# Fitting an antibody to a helix and its turn

How does an antibody grip a surface that offers so few large side chains? The site on this helix-turn-helix domain protein from Selenomonadales includes an alanine-rich helix end and a glycine-containing turn, with glutamates nearby. A binder has to reconcile small nonpolar patches, exposed backbone and negative charge.

Target sequence: MKPDYVVIGLRLKEARNQVKITQQELAAFAGVSVSYVKNTERGGKPSLEYLLSVAEKCNKTIDWLLNRVHSDNKSQTQEVEAIFDPDLKQMVDVLKKLMESDNQHLRGWTIIQFQNAFKEHYTATDD

The starting binder is an antibody Fv: VH: EVQLVQSGAEVKKPGESLKISCRGSGYNSAEYYIGWVRQMPGKGLEWMGIIHPGFSVIRYSPSFQGQVTISADKSINTAYLQWSSLKASDTAMYYCARLKPSDGGPYGWFDYWGQGTLVTVSS VL: DIQMTQSPSSLSASVGDRVTITCRASQSISSYLNWYQQKPGKTPKLLIYAASTLQSGVPSRFSGSGSGTDFTLTISSLQPEDFATYYCQQADFSSPFSFGQGTKVEIK

The two are predicted to dock like this:
Amino acid sequence: MKPDYVVIGLRLKEARNQVKITQQELAAFAGVSVSYVKNTERGGKPSLEYLLSVAEKCNKTIDWLLNRVHSDNKSQTQEVEAIFDPDLKQMVDVLKKLMESDNQHLRGWTIIQFQNAFKEHYTATDD
Amino acid sequence: EVQLVQSGAEVKKPGESLKISCRGSGYNSAEYYIGWVRQMPGKGLEWMGIIHPGFSVIRYSPSFQGQVTISADKSINTAYLQWSSLKASDTAMYYCARLKPSDGGPYGWFDYWGQGTLVTVSS
Amino acid sequence: DIQMTQSPSSLSASVGDRVTITCRASQSISSYLNWYQQKPGKTPKLLIYAASTLQSGVPSRFSGSGSGTDFTLTISSLQPEDFATYYCQQADFSSPFSFGQGTKVEIK
Repeated sequence: MKPDYVVIGLRLKEARNQVKITQQELAAFAGVSVSYVKNTERGGKPSLEYLLSVAEKCNKTIDWLLNRVHSDNKSQTQEVEAIFDPDLKQMVDVLKKLMESDNQHLRGWTIIQFQNAFKEHYTATDD
Repeated sequence: EVQLVQSGAEVKKPGESLKISCRGSGYNSAEYYIGWVRQMPGKGLEWMGIIHPGFSVIRYSPSFQGQVTISADKSINTAYLQWSSLKASDTAMYYCARLKPSDGGPYGWFDYWGQGTLVTVSS
Repeated sequence: DIQMTQSPSSLSASVGDRVTITCRASQSISSYLNWYQQKPGKTPKLLIYAASTLQSGVPSRFSGSGSGTDFTLTISSLQPEDFATYYCQQADFSSPFSFGQGTKVEIK
């Protein structure tokens, strides 16, 4: 399947414009000449390394730059830190359930129990 | 005519700070990087890092990350290499060189070189 | 990171000899390889960029070839002024730049 480099070039230009940088600034970041940037925005074939640089600088995904998705998933999705310790994950899940309860008394009780249980480790003011 | 003119030789003691300079002329500085290259006595060339002075885009060699500071003043087309605390092992020749980025992809080459700055660090 | 290994580390040759220096990259660098010459006590000078493109003002007896991982600098007829150390360098912005360790060429 042949990529549509005219459409990719429009996406490259749009990505650069959304972060409000010049072709010269993008070229400086990506390690290419300004002529290279201009050429890719006019339908020239970008290298994979260049696409990775544009994605990083302009906060886009490769799929967005290649016109394979309609939305900017990277800008709309926060990465959730993965918890690999199963005991820690269970503790966090239980606390989330209790703190997200519509029962204000349960929420308040949870805070008090946690503070009392871990008093020596709890920074009450969190300065 | 493209020229890179480096600051003069330095004789320093361990623990002292130092900032050496590389002034470019005869070209559009917005189109080029300046790189720093170390050559220890009797040794080969070691890439230290590059800076694009126009946009302060900096890349360090992993071997020099955190050991030196590369900076620039685009108003006078000058790049700097700086140590906060010199060691005897920093004794070397330091070259700056202009990096020309390719029209064909993300790579470049050092087409013009400064004369070098000899830094000697001894007790 | 990409390591560049030059061979040989040094060589001696006579004026008029064909001299070949090789440079091997630890992974493919396409044609993103440069060659530099450094005469004793002098600053480095660019000879060849993009594996095979001769820099302006460099004598035509210098040539470069190769792509991927294996690269060659050739001096077709060695001259007395070619006494120098030669360095290859990869300069792909996707990784840290690196120089080979150098090849010292001495005239017999």

Residues are numbered sequentially along each chain, not by an antibody convention. Binder residues are marked heavy or light, and each round changes the parent, the best design so far. All structures and binding effects here are model predictions, not experimental findings.

## 1. Light D92K

Can light D92K be regarded as beneficial for engaging the target? Yes, it is predicted to be beneficial, and the variant becomes the parent.

Neither aspartate nor lysine at this CDR-L3 position makes a steady contact, so no specific bond explains the gain. One plausible reason is that exchanging a negative charge for a positive one suits a site bordered by glutamates.

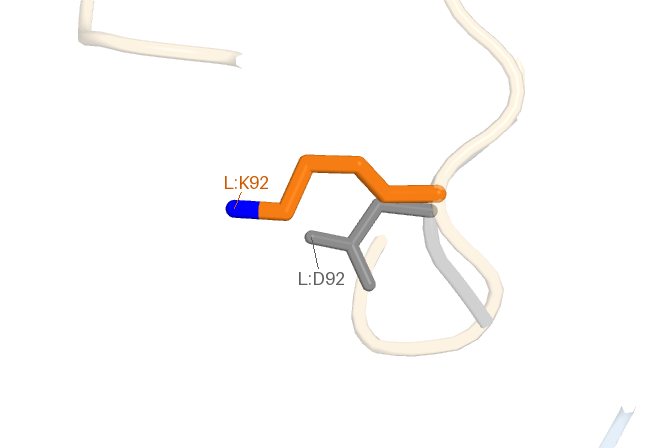
Light D92K, with the old side chain gray and the new one orange; target residues, blue in these close-ups, are too distant to be drawn here. Dashes in these pictures mark polar contacts in a single prediction; the text counts only contacts that most of the models share.

## 2. Heavy S102K

After heavy S102K, does the binder hold the target more or less avidly? Much less avidly, the prediction suggests, so the parent stays.

Heavy Ser102 in CDR-H3 uses its backbone to hydrogen-bond with both the backbone and the side chain of target Ser33. With lysine, no reliable bound arrangement emerges. Backbone pairing requires a close approach, which a long, charged side chain may obstruct.

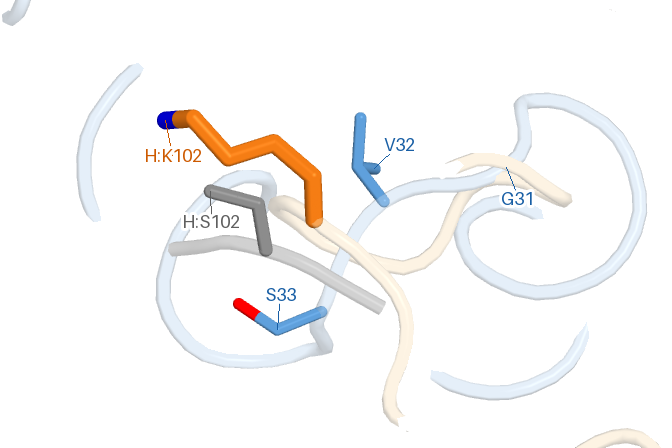
Heavy S102K laid onto the parent's pose, with target Gly31, Val32 and Ser33.

## 3. Heavy H52A

Does the binder attach better after heavy H52A? No, it is predicted to attach far less well, and the histidine is kept.

The ring of heavy His52 in CDR-H2 rests against target Ala28. With alanine in its place, the model cannot settle on a complex. The target supplies only a methyl group here, so the binder probably has to provide the bulk that closes the gap.

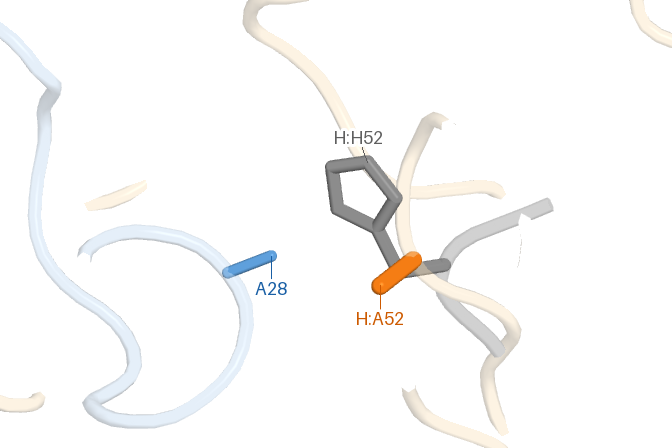
Heavy H52A beside target Ala28.

## 4. Heavy F55A

Does heavy F55A make the binder stickier? No, it is modelled as less sticky, and the mutation is dropped.

Heavy Phe55, also in CDR-H2, lies across target Gln24, Glu25 and Ala28 on the helix. Alanine retains only the contact with Glu25. A broad ring can cover the carbon portions of even polar side chains, and losing that coverage likely accounts for the decline.

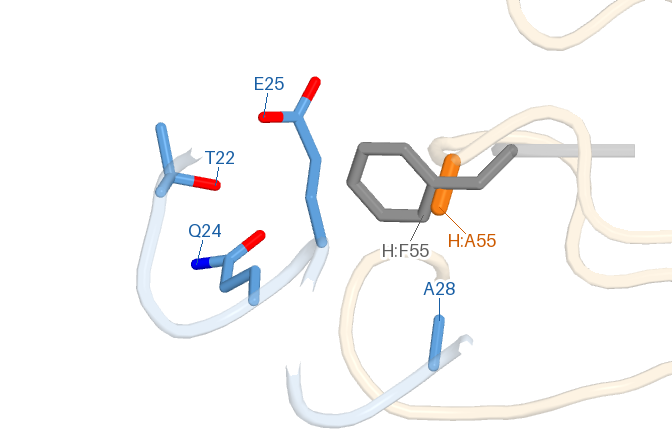
Heavy F55A with target Thr22, Gln24, Glu25 and Ala28.

## 5. Heavy P106T

Would heavy P106T make the binder better? Probably not; it looks far worse in the prediction, so proline stays.

In the parent, heavy Pro106 in CDR-H3 nestles against target Val32 and Glu49. The threonine variant has no dependable placement on the target. Proline offers a nonpolar ring and restricts the backbone, so the loss could reflect poorer packing, a looser loop or both.

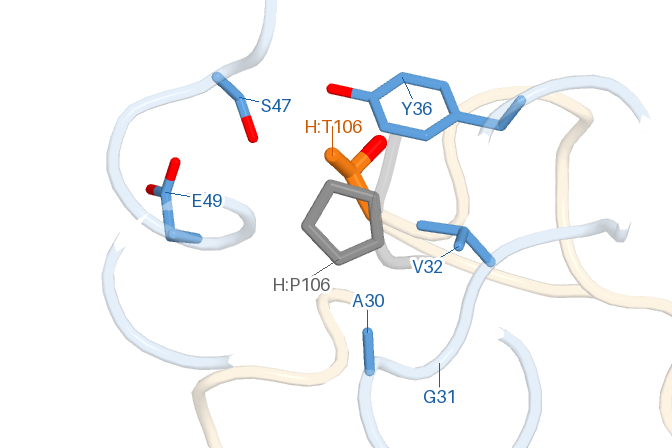
Heavy P106T laid onto the parent's pose, near target residues including Val32, Tyr36 and Glu49.

## 6. Heavy Y107S

Is heavy Y107S beneficial for engaging the target? Yes, the computed effect is beneficial, and Ser107 joins light Lys92 in the new parent.

Tyrosine and serine at this CDR-H3 position make the same backbone-to-backbone hydrogen bond with target Gly31, so the contacts leave the gain unexplained. The ring makes no steady target contact of its own, and removing it may let the loop settle more comfortably.

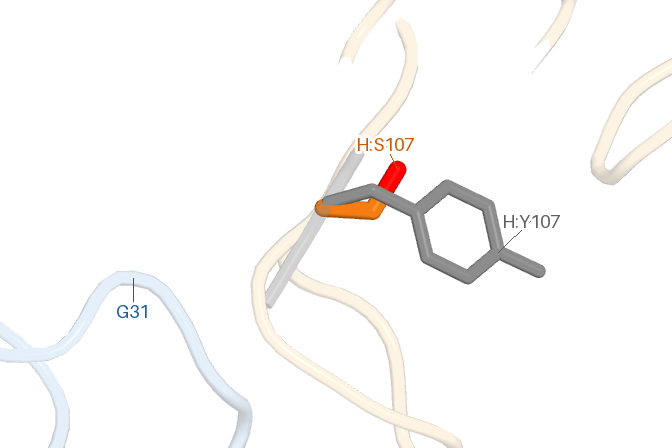
Heavy Y107S beside target Gly31.

## 7. Heavy R59P

With heavy R59P, is the target bound more or less avidly? Far less avidly, by prediction, and the parent stands.

Heavy Arg59 in CDR-H2 only grazes target Phe29 in this parent, although it hydrogen-bonds to that residue's backbone in the starting design. Proline leaves the binding arrangement uncertain. So light a contact hardly explains so large a loss; proline, which lacks a backbone NH, may also distort the antibody's own strand.

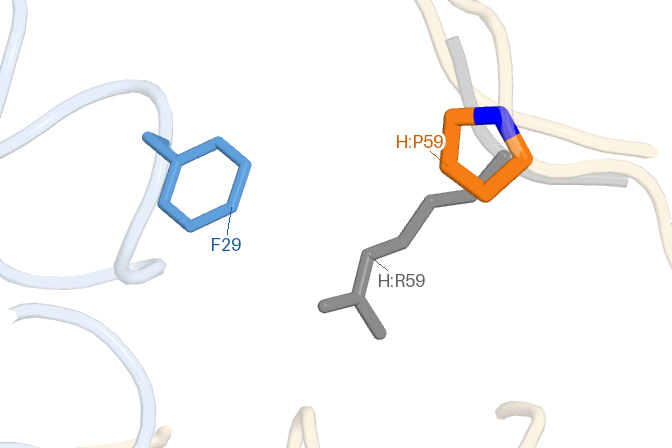
Heavy R59P laid onto the parent's pose, with target Phe29.

## 8. Heavy S102Q

Can we say that heavy S102Q helps the binder attach? No, it is expected to attach much less well, so serine remains.

The backbone hydrogen bonds from heavy Ser102 to target Ser33 again give way to an unresolved complex. Glutamine is neutral, so lysine's charge in round 2 is unlikely to be the whole story. Both replacements are longer than serine, which suggests that this part of CDR-H3 needs a small residue.

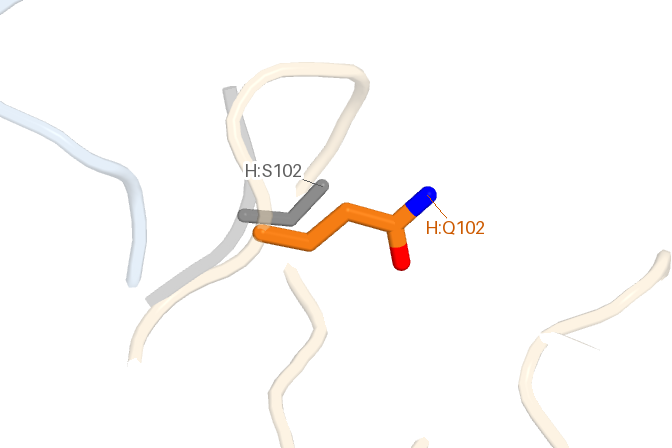
Heavy S102Q, with no target residue near enough to be drawn.

## 9. Light F93M

Is the binder stickier with light F93M? No, it is predicted to be about equally sticky, and the parent keeps phenylalanine.

Light Phe93 in CDR-L3 covers target Ala30 and Gly31, whereas methionine touches only Gly31. Elsewhere, heavy Arg59 gains a hydrogen bond to the backbone of target Phe29, and light Lys92 forms a salt bridge with target Glu49. These may offset the lost packing, and a flexible nonpolar side chain seems acceptable here.

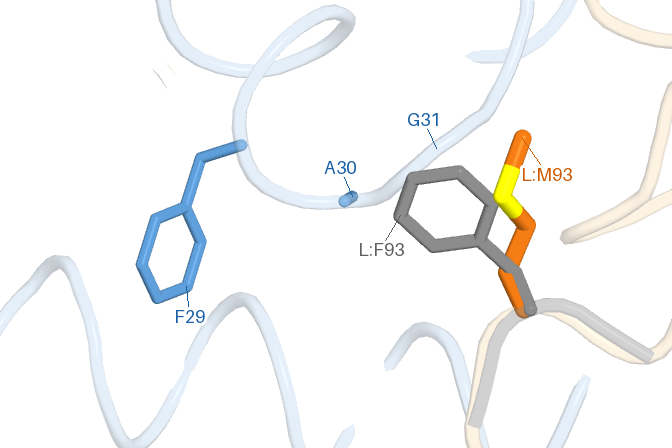
Light F93M with target Phe29, Ala30 and Gly31.

## 10. Light F93Y

Would light F93Y improve the binder? Probably not; the modelled result is far worse, and the mutation is set aside.

Tyrosine lies against target Ala30 and Gly31 just as phenylalanine does, so the contacts do not account for the drop. Since methionine is tolerated, the added hydroxyl is the natural suspect. It may be crowded, or shielded from water without a hydrogen-bond partner.

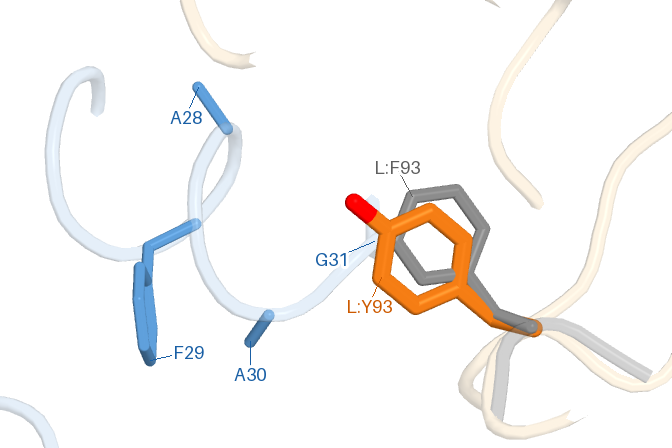
Light F93Y with target Ala28, Phe29, Ala30 and Gly31.

## 11. Heavy Y33S

Does heavy Y33S benefit engagement of the target? No, it is predicted to be highly detrimental, and the parent is retained.

Heavy Tyr33 in CDR-H1 presses against target Ala28 and hydrogen-bonds to the backbone of Ala28 and Gly31. Serine makes no steady target contact: it has a hydroxyl too, but apparently lacks the reach. New packing between heavy Val57 and target Phe29 does not make up the loss.

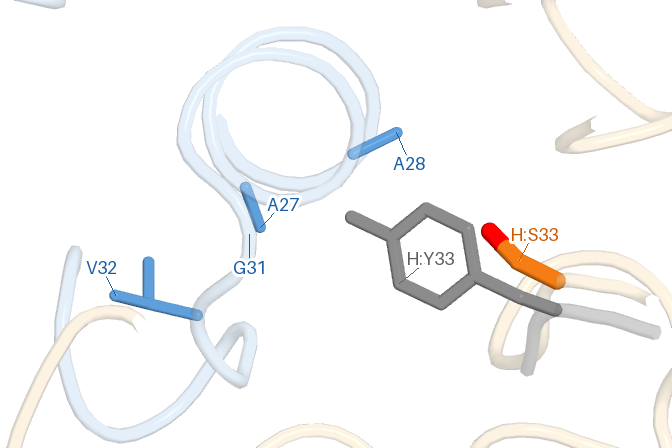
Heavy Y33S with target Ala27, Ala28, Gly31 and Val32.

## 12. Heavy Y33E

After heavy Y33E, is binding more or less avid? Much less avid, according to the model, so tyrosine stays in the parent.

Tyrosine's contacts with target Ala28 and Gly31 give way to a complex that cannot be placed with confidence. Glutamate is longer than serine, but it has no ring and normally cannot donate a hydrogen bond. Its charge is probably unwelcome too, because the end of a helix presents carbonyl oxygens.

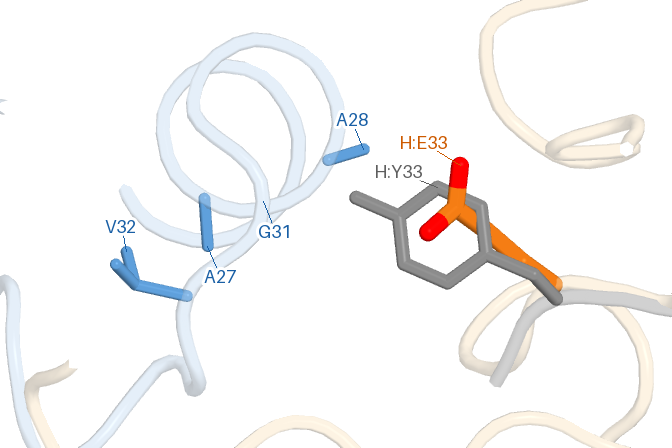
Heavy Y33E laid onto the parent's pose, with target Ala27, Ala28, Gly31 and Val32.

## 13. Heavy Y33H

Does the binder attach better with heavy Y33H? Yes, it is predicted to attach better, and His33 is carried into the new parent.

Histidine keeps the packing and the backbone hydrogen bond at target Ala28, while giving up the bond to Gly31. Heavy Val57 now meets target Phe29, and heavy Arg59 hydrogen-bonds to that residue's backbone. Taken with serine and glutamate, this suggests that the position needs a ring able to donate a hydrogen bond. The smaller ring may let CDR-H2 sit closer.

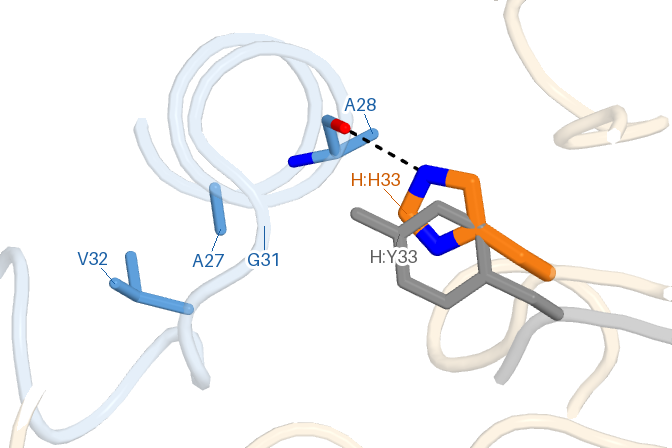
Heavy Y33H with target Ala27, Ala28, Gly31 and Val32.

## 14. Light S30Y

Does light S30Y make this binder stickier? No, it is computed to be about equally sticky, so the mutation is not adopted.

Light Ser30 in CDR-L1 has no steady target contact, while tyrosine both leans on target Glu49 and hydrogen-bonds to it. An added contact need not add affinity. Glutamate is well hydrated, and the new bond may simply replace one to water.

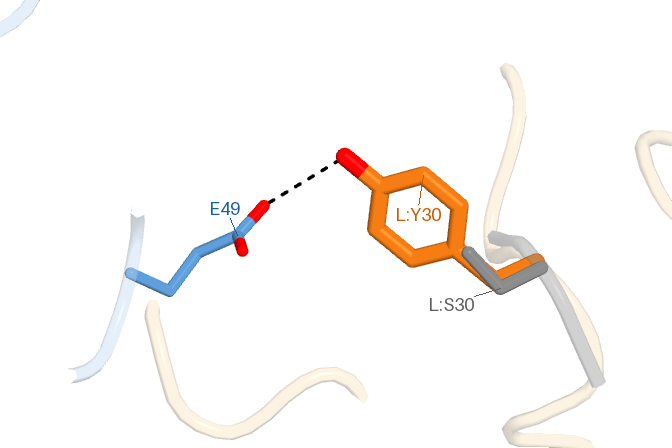
Light S30Y beside target Glu49.

## 15. Heavy V57K

Would heavy V57K make a better binder? Probably not; it is predicted to be far worse, and valine stays.

Heavy Val57 in CDR-H2 fits against target Ala28 and Phe29. Lysine retains only the Phe29 contact, and the hydrogen bond from heavy Arg59 to the Phe29 backbone disappears. A long, charged side chain seems ill suited to this nonpolar patch, and it may repel the nearby arginine.

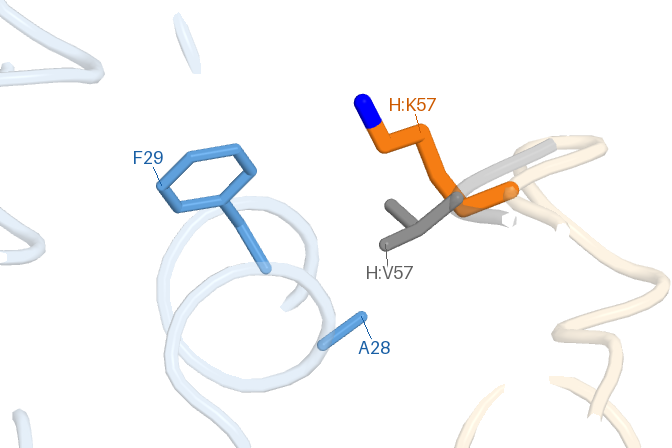
Heavy V57K with target Ala28 and Phe29.

## What this target asks of a binder

The best design comes from round 13 and combines light D92K, heavy Y107S and heavy Y33H. It is predicted to be far better than the start, with a confidently modelled interface.

Its sequences are: VH: EVQLVQSGAEVKKPGESLKISCRGSGYNSAEYHIGWVRQMPGKGLEWMGIIHPGFSVIRYSPSFQGQVTISADKSINTAYLQWSSLKASDTAMYYCARLKPSDGGPSGWFDYWGQGTLVTVSS VL: DIQMTQSPSSLSASVGDRVTITCRASQSISSYLNWYQQKPGKTPKLLIYAASTLQSGVPSRFSGSGSGTDFTLTISSLQPEDFATYYCQQAKFSSPFSFGQGTKVEIK

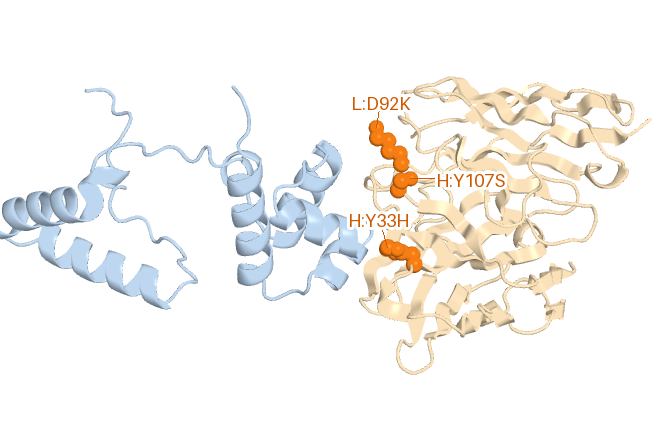
The final complex, with the target pale blue, the binder pale orange and the side chains that differ from the start as orange spheres.

Along the target helix, the predictions favor close packing around Ala28. That means a ring that donates a hydrogen bond at heavy 33, preferably histidine, rings at heavy 52 and 55, and compact, nonpolar valine at heavy 57. Heavy Arg59 adds a bond to the backbone of target Phe29.

At the target's Gly31 to Ser33 turn, they favor backbone pairing through small serines at heavy 102 and 107, with heavy Pro106 against target Val32. Light 93 suits phenylalanine or methionine. Light 92 does better with lysine, which forms a salt bridge with target Glu49 in the final model.

The predictions argue against longer side chains at heavy 102, serine or glutamate at heavy 33, and trimming heavy 52 or 55 to alanine. They also disfavor lysine at heavy 57, proline at heavy 59, threonine at heavy 106 and tyrosine at light 93.